# Substitutions in an antibody Fv against ribosomal protein uS8

The target is uS8, a small ribosomal subunit protein from the Parcubacteria group. Its site combines a helical surface with neighbouring strands and loops, rich in charged side chains.

Target: MTDPIADMLVRIKNAQAAKKETVSFEYSNIKLEIAAVLERAGYVESVERKGRKGGKQIEVKLLYDESGSPKISGGKRVSKPSQRIYQRCREIYALKNGFGITIYSTPKGIMTDREARKNKLGGEVLMELW

Starting Fv: VH: QVQLQESGPGLVKPSETLSLTCTVSGFSDDYYYSHWVRQAPGKGLEWLGVIDEDGKTHYNTPFTSRLTISVDTSKNQFSLKLSSVTAADTAVYYCARGTVSSASHWGQGTLVTVSS VL: EIVLTQSPDFQSVTPKEKVTITCRASQSVDIALHWYQQKPDQSPKLLIKHASKLESGIPSRFSGSGSGTDFTLTINSLEAEDAATYYCQQSVISPLTFGQGTKLEIK

Every structure and outcome here is a computed prediction, with no binding measurement behind it. Numbering is sequential along each chain. Binder residues carry VH or VL, and unprefixed residues are the target's. Each candidate is made from and compared with the template, the best design so far.

## VH Tyr31 to Phe

Q: What does phenylalanine in place of VH Tyr31 do?

A: The candidate ranks about the same, so the template stays. Either ring in CDR-H1 rests against Leu32 and Arg49, suggesting that the hydroxyl adds little.

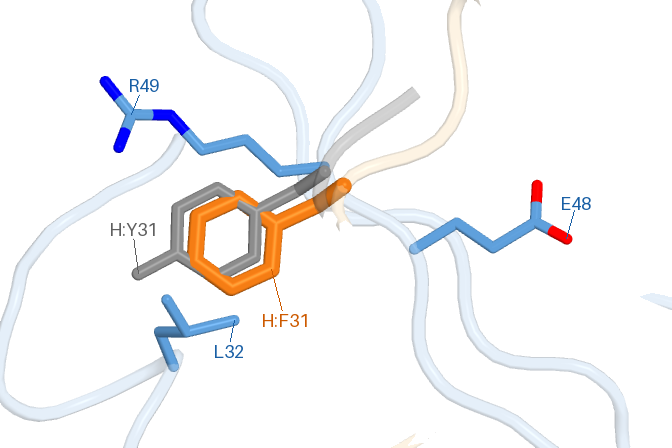
VH Tyr31 (old, gray) and phenylalanine (new, orange) with target Leu32, Glu48 and Arg49 (blue). Dashes in these pictures mark polar contacts in a single prediction; the description keeps to bonds found in a majority of the models.

## VL Lys49 to Ser, VL Lys53 to Asn

Q: What about serine in place of VL Lys49, with asparagine in place of VL Lys53?

A: The pair ranks far worse and is dropped. In the template, framework VL Lys49 forms a salt bridge with Glu39, while VL Lys53 in CDR-L2 grazes Glu45, Leu63 and Tyr64. The candidate cannot be placed reliably, but removing positive charge beside glutamates is a plausible cost.

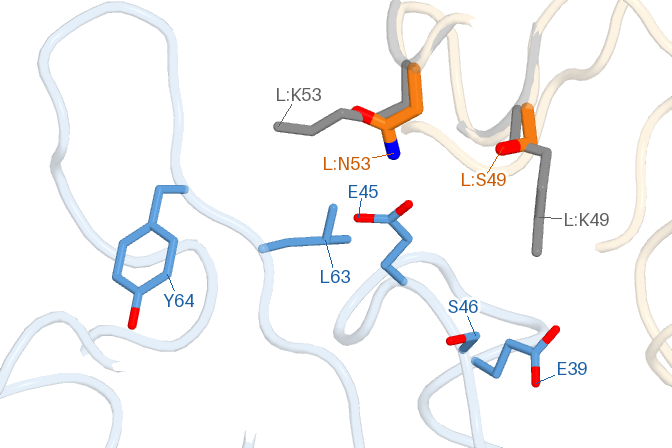
VL Ser49 and VL Asn53, overlaid on the template's pose, with Glu39, Glu45 and Tyr64.

## VH Asp54 to Tyr, VL Ser28 to Thr

Q: How does tyrosine in place of VH Asp54 fare alongside threonine in place of VL Ser28?

A: The predicted effect is neutral, and neither is kept. In CDR-H2, a hydrogen bond to Arg49 replaces a salt bridge. In CDR-L1, the hydrogen bond to Arg114 persists, as it comes from the binder's backbone.

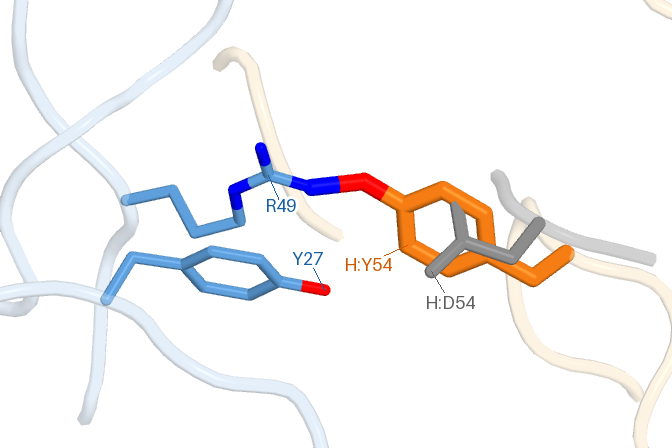
Tyrosine in place of VH Asp54, with Tyr27 and Arg49.

## VH Asp30 to Met, VL Asp30 to Tyr

Q: What follows from methionine in place of VH Asp30 and tyrosine in place of VL Asp30?

A: This is a far poorer predicted binder, and the template stands. VH Asp30 lies near the like-charged Glu48, whereas VL Asp30 pairs with Lys71. Losing that salt bridge may outweigh any relief of repulsion, though the new arrangement is too uncertain to tell.

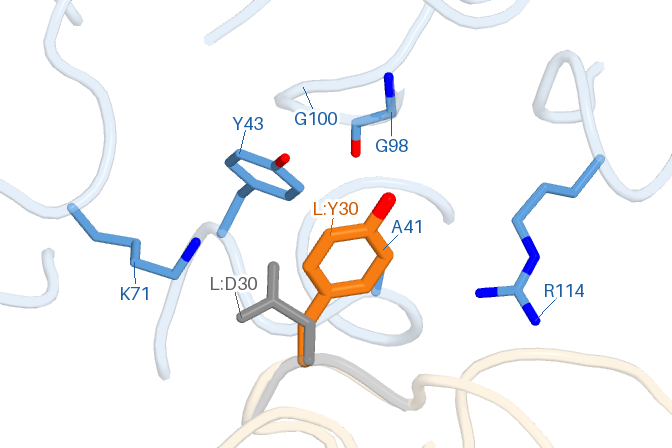
VL Tyr30, overlaid on the template's pose, with Tyr43, Lys71 and Arg114.

## VH Ser101 to His

Q: What happens with histidine in place of VH Ser101?

A: It is predicted to weaken binding greatly, so serine stays. This CDR-H3 serine nestles against Glu39 and hydrogen-bonds to it. No dependable complex emerges with histidine, whose ring may be too bulky here.

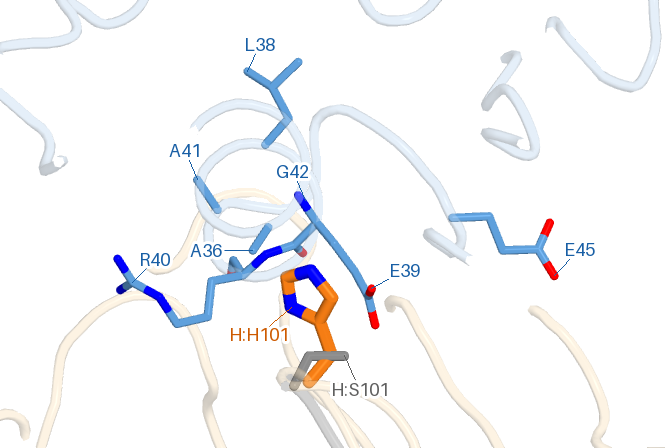
VH His101, overlaid on the template's pose, with Ala36, Glu39 and Arg40.

## VH Asp52 to Asn, VL Ile31 to Val

Q: How about asparagine in place of VH Asp52, plus valine in place of VL Ile31?

A: The candidate ranks better and becomes the template. VH position 52, in CDR-H2, loses its charge but has no lasting target contact either way. The shorter VL Val31 stays against Gly42 and leaves Lys71. Nearby, VL His50 now meets Leu63, and VL Lys53 hydrogen-bonds to the Tyr64 backbone. CDR-L2 may be settling closer, but neither substitution can be credited alone.

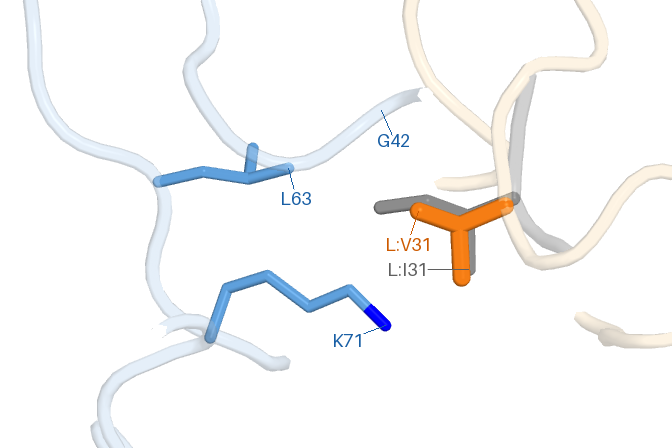
Valine in place of VL Ile31, with Gly42, Leu63 and Lys71.

## VH Ser102 to Arg

Q: What does arginine in place of VH Ser102 do?

A: The predicted effect is positive, and arginine joins the template. Serine makes no consistent contact from this CDR-H3 position. The long, positive arginine forms a salt bridge with Glu39 and a hydrogen bond to the Glu45 backbone. These apparently outweigh a lost hydrogen bond from VL His50 to the Glu39 backbone.

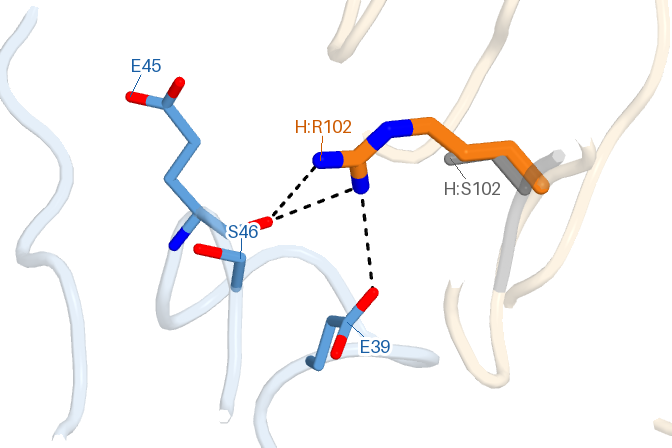
Arginine in place of VH Ser102, with Glu39, Glu45 and Ser46.

## VH Tyr33 to Thr

Q: Where does threonine in place of VH Tyr33 rank?

A: It ranks worse and is set aside. The CDR-H1 tyrosine only brushes Ala36, and threonine holds no contact. VH Tyr31 gains contact with Glu48, but salt bridges from VH Asp30 to Lys50 and VH Asp54 to Arg49 vanish, and VH Ser101 leaves Arg40. The ring may brace the surrounding loops.

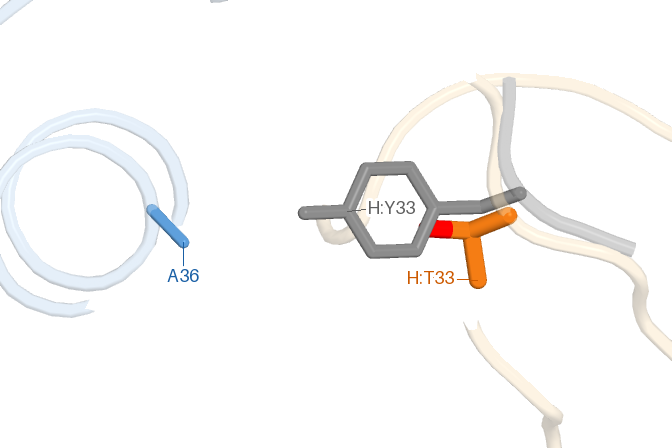
Threonine in place of VH Tyr33, with Ala36.

## VH Val100 to Glu

Q: What comes of glutamate in place of VH Val100?

A: The predicted effect is strongly negative, so valine remains. In CDR-H3, valine fits against Ala36, Glu39 and Arg40. Glutamate trades this for a salt bridge with Arg40. Despite new contacts at Lys71 and Glu115, packing is also lost between VH Ser101 and Glu39, and between VL Val92 and Ala41. A snug nonpolar fit seems worth more here than a charge pair.

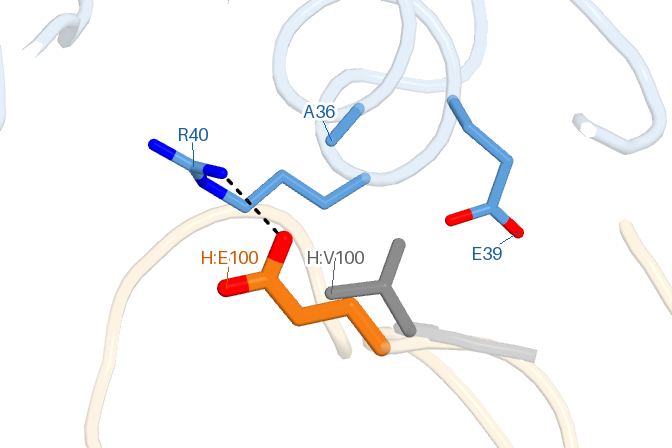
Glutamate in place of VH Val100, with Ala36, Glu39 and Arg40.

## VH Val100 to Lys

Q: And lysine in place of VH Val100?

A: It too ranks far worse and is discarded. No trustworthy arrangement replaces valine's fit against the helix. Both charges fare badly, suggesting a preference for a compact, uncharged side chain.

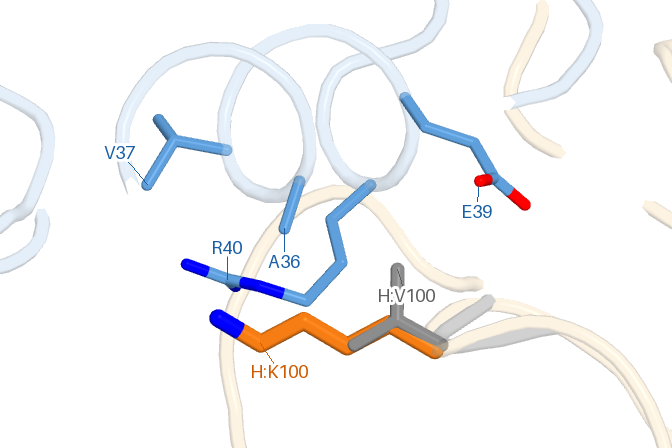
VH Lys100, overlaid on the template's pose, with Ala36, Glu39 and Arg40.

## VH Ser101 to Tyr, VL Val92 to Glu

Q: What of tyrosine in place of VH Ser101, with glutamate in place of VL Val92?

A: Together they are predicted to weaken binding sharply, and neither is kept. In the template, VH Ser101 touches Glu39 and Arg40, while VL Val92 in CDR-L3 covers Ala41 and shares a backbone hydrogen bond with Arg40. The candidate's placement is unresolved. Crowding by tyrosine would echo the histidine result, but the new charge may also contribute.

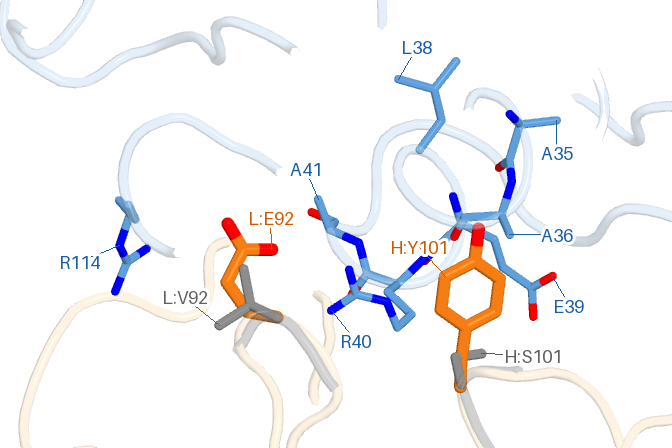
VH Tyr101 and VL Glu92, overlaid on the template's pose, with Glu39, Arg40 and Ala41.

## VH Tyr33 to Trp, VL Asp30 to Glu

Q: How do tryptophan in place of VH Tyr33 and glutamate in place of VL Asp30 fare?

A: They give a poorer predicted binder, leaving the template unchanged. VL Glu30 keeps the Lys71 salt bridge and adds packing and a hydrogen bond with Tyr43, while tryptophan loses the light touch on Ala36. VH Tyr31 reaches Val47 and VH Glu53 pairs with Arg49, but VH Asp30 parts from Lys50 and VH Ser101 from Arg40. Those losses also accompany VH Thr33, hinting that tyrosine fits best, though the pair leaves the cause open.

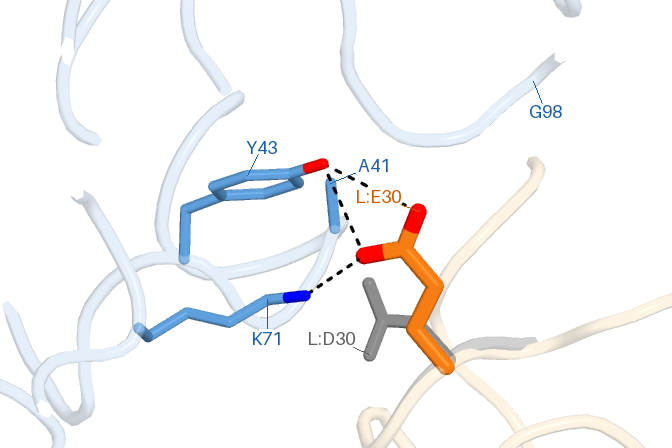
Glutamate in place of VL Asp30, with Tyr43 and Lys71.

## VH Tyr31 to Phe, VH Thr99 to Leu

Q: What if phenylalanine in place of VH Tyr31 accompanies leucine in place of VH Thr99?

A: The candidate ranks far worse and is dropped. Leucine in CDR-H3 lies against Glu39 and Ser46 but lacks threonine's hydrogen bond to Glu39, and VH Val100 slips off that glutamate. VH Phe31 leaves Arg49, which VH Tyr32 and VH Glu53 now engage. Phenylalanine alone is neutral on the starting template, so suspicion falls on leucine, although it is not tested separately.

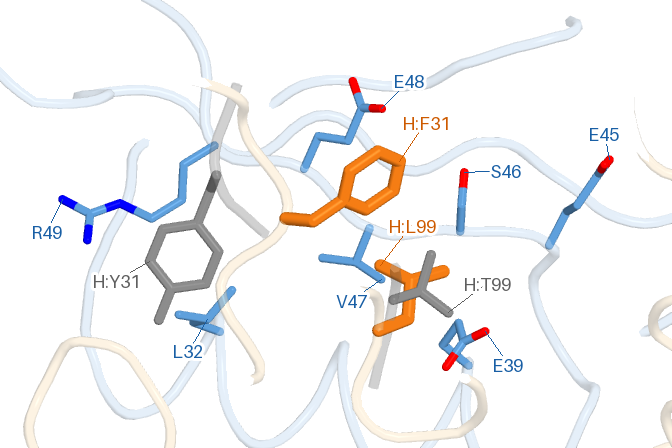
VH Leu99 and VH Phe31, with Leu32, Glu39, Ser46 and Arg49.

## VH Arg102 to Met, VL Ser52 to Asp

Q: What results from methionine in place of VH Arg102 and aspartate in place of VL Ser52?

A: The predicted effect is large and negative, so the template holds. Methionine cannot reproduce arginine's salt bridge with Glu39, and aspartate puts negative charge where the CDR-L2 serine skims Glu66. Either could matter, and there is no reliable geometry to separate them.

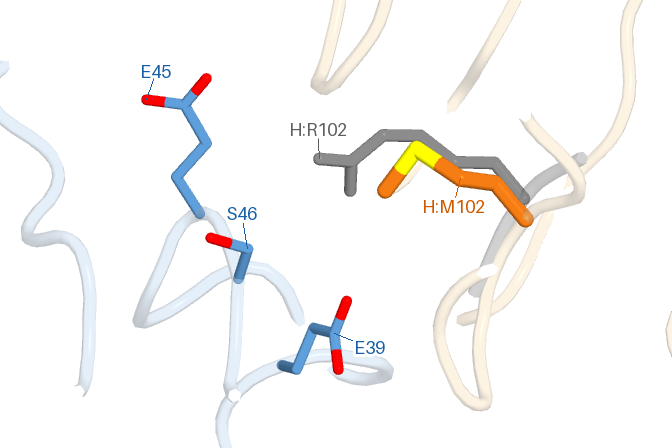
VH Met102, overlaid on the template's pose, with Glu39, Glu45 and Ser46.

## VL Ser94 to Tyr

Q: What happens with tyrosine in place of VL Ser94?

A: It is predicted to strengthen binding and enters the template. This CDR-L3 position keeps its backbone hydrogen bond to Lys118 and now leans on Arg40, which also gains a hydrogen bond from the VL Val92 backbone. Aromatic rings pair well with arginine, which may explain the gain.

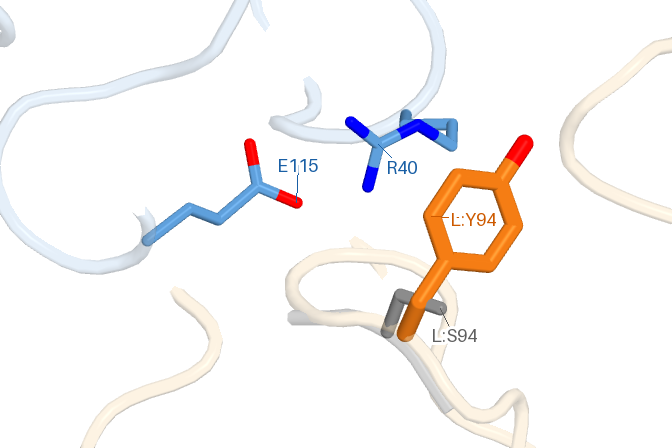
Tyrosine in place of VL Ser94, with Arg40 and Glu115.

## VH Tyr31 to Phe, on the current template

Q: What does phenylalanine in place of VH Tyr31 do in this setting?

A: The ranking is essentially unchanged, and tyrosine stays. This time phenylalanine loses the packing against Leu32 and Arg49, suggesting that those contacts contribute little.

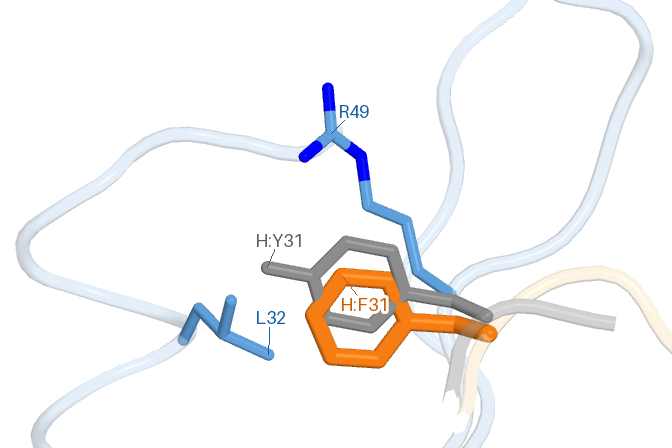
Phenylalanine in place of VH Tyr31, with Leu32 and Arg49.

## What uS8 wants from a binder

The best design carries VH Asn52, VH Arg102, VL Val31 and VL Tyr94, and ranks far better than the start, with a confidently predicted interface.

Final Fv: VH: QVQLQESGPGLVKPSETLSLTCTVSGFSDDYYYSHWVRQAPGKGLEWLGVINEDGKTHYNTPFTSRLTISVDTSKNQFSLKLSSVTAADTAVYYCARGTVSRASHWGQGTLVTVSS VL: EIVLTQSPDFQSVTPKEKVTITCRASQSVDVALHWYQQKPDQSPKLLIKHASKLESGIPSRFSGSGSGTDFTLTINSLEAEDAATYYCQQSVIYPLTFGQGTKLEIK

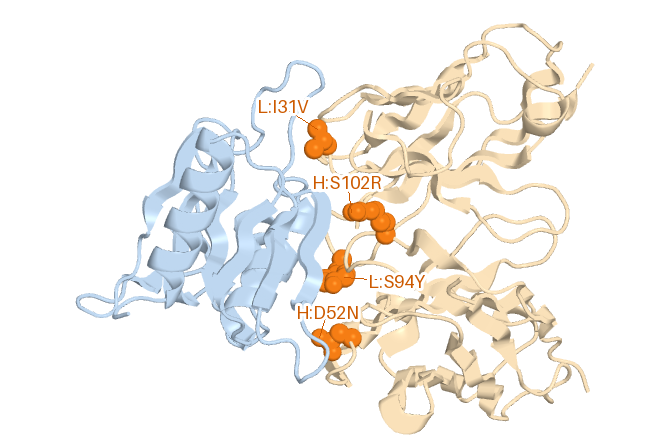
The final complex, with the target pale blue, the binder pale orange and substituted side chains as orange spheres.

The predictions favor an interface centred on Glu39 and Arg40. CDR-H3 surrounds Glu39 with small hydrogen-bonding side chains at VH 99 and 101, a compact nonpolar one at VH 100, and a long positive one at VH 102. In CDR-L3, an aromatic ring at VL 94 meets Arg40, and VL Val92 covers Ala41.

They also favor keeping VH Tyr33 despite its slight contact, whereas VH 31 accepts either tyrosine or phenylalanine. Paired substitutions give less direct support for lysines at VL 49 and 53 near the target's glutamates, and for VL Asp30 opposite Lys71. The changes to avoid are charge at VH 100, bulky rings at VH 101 and, probably, any loss of polar side chains around Glu39.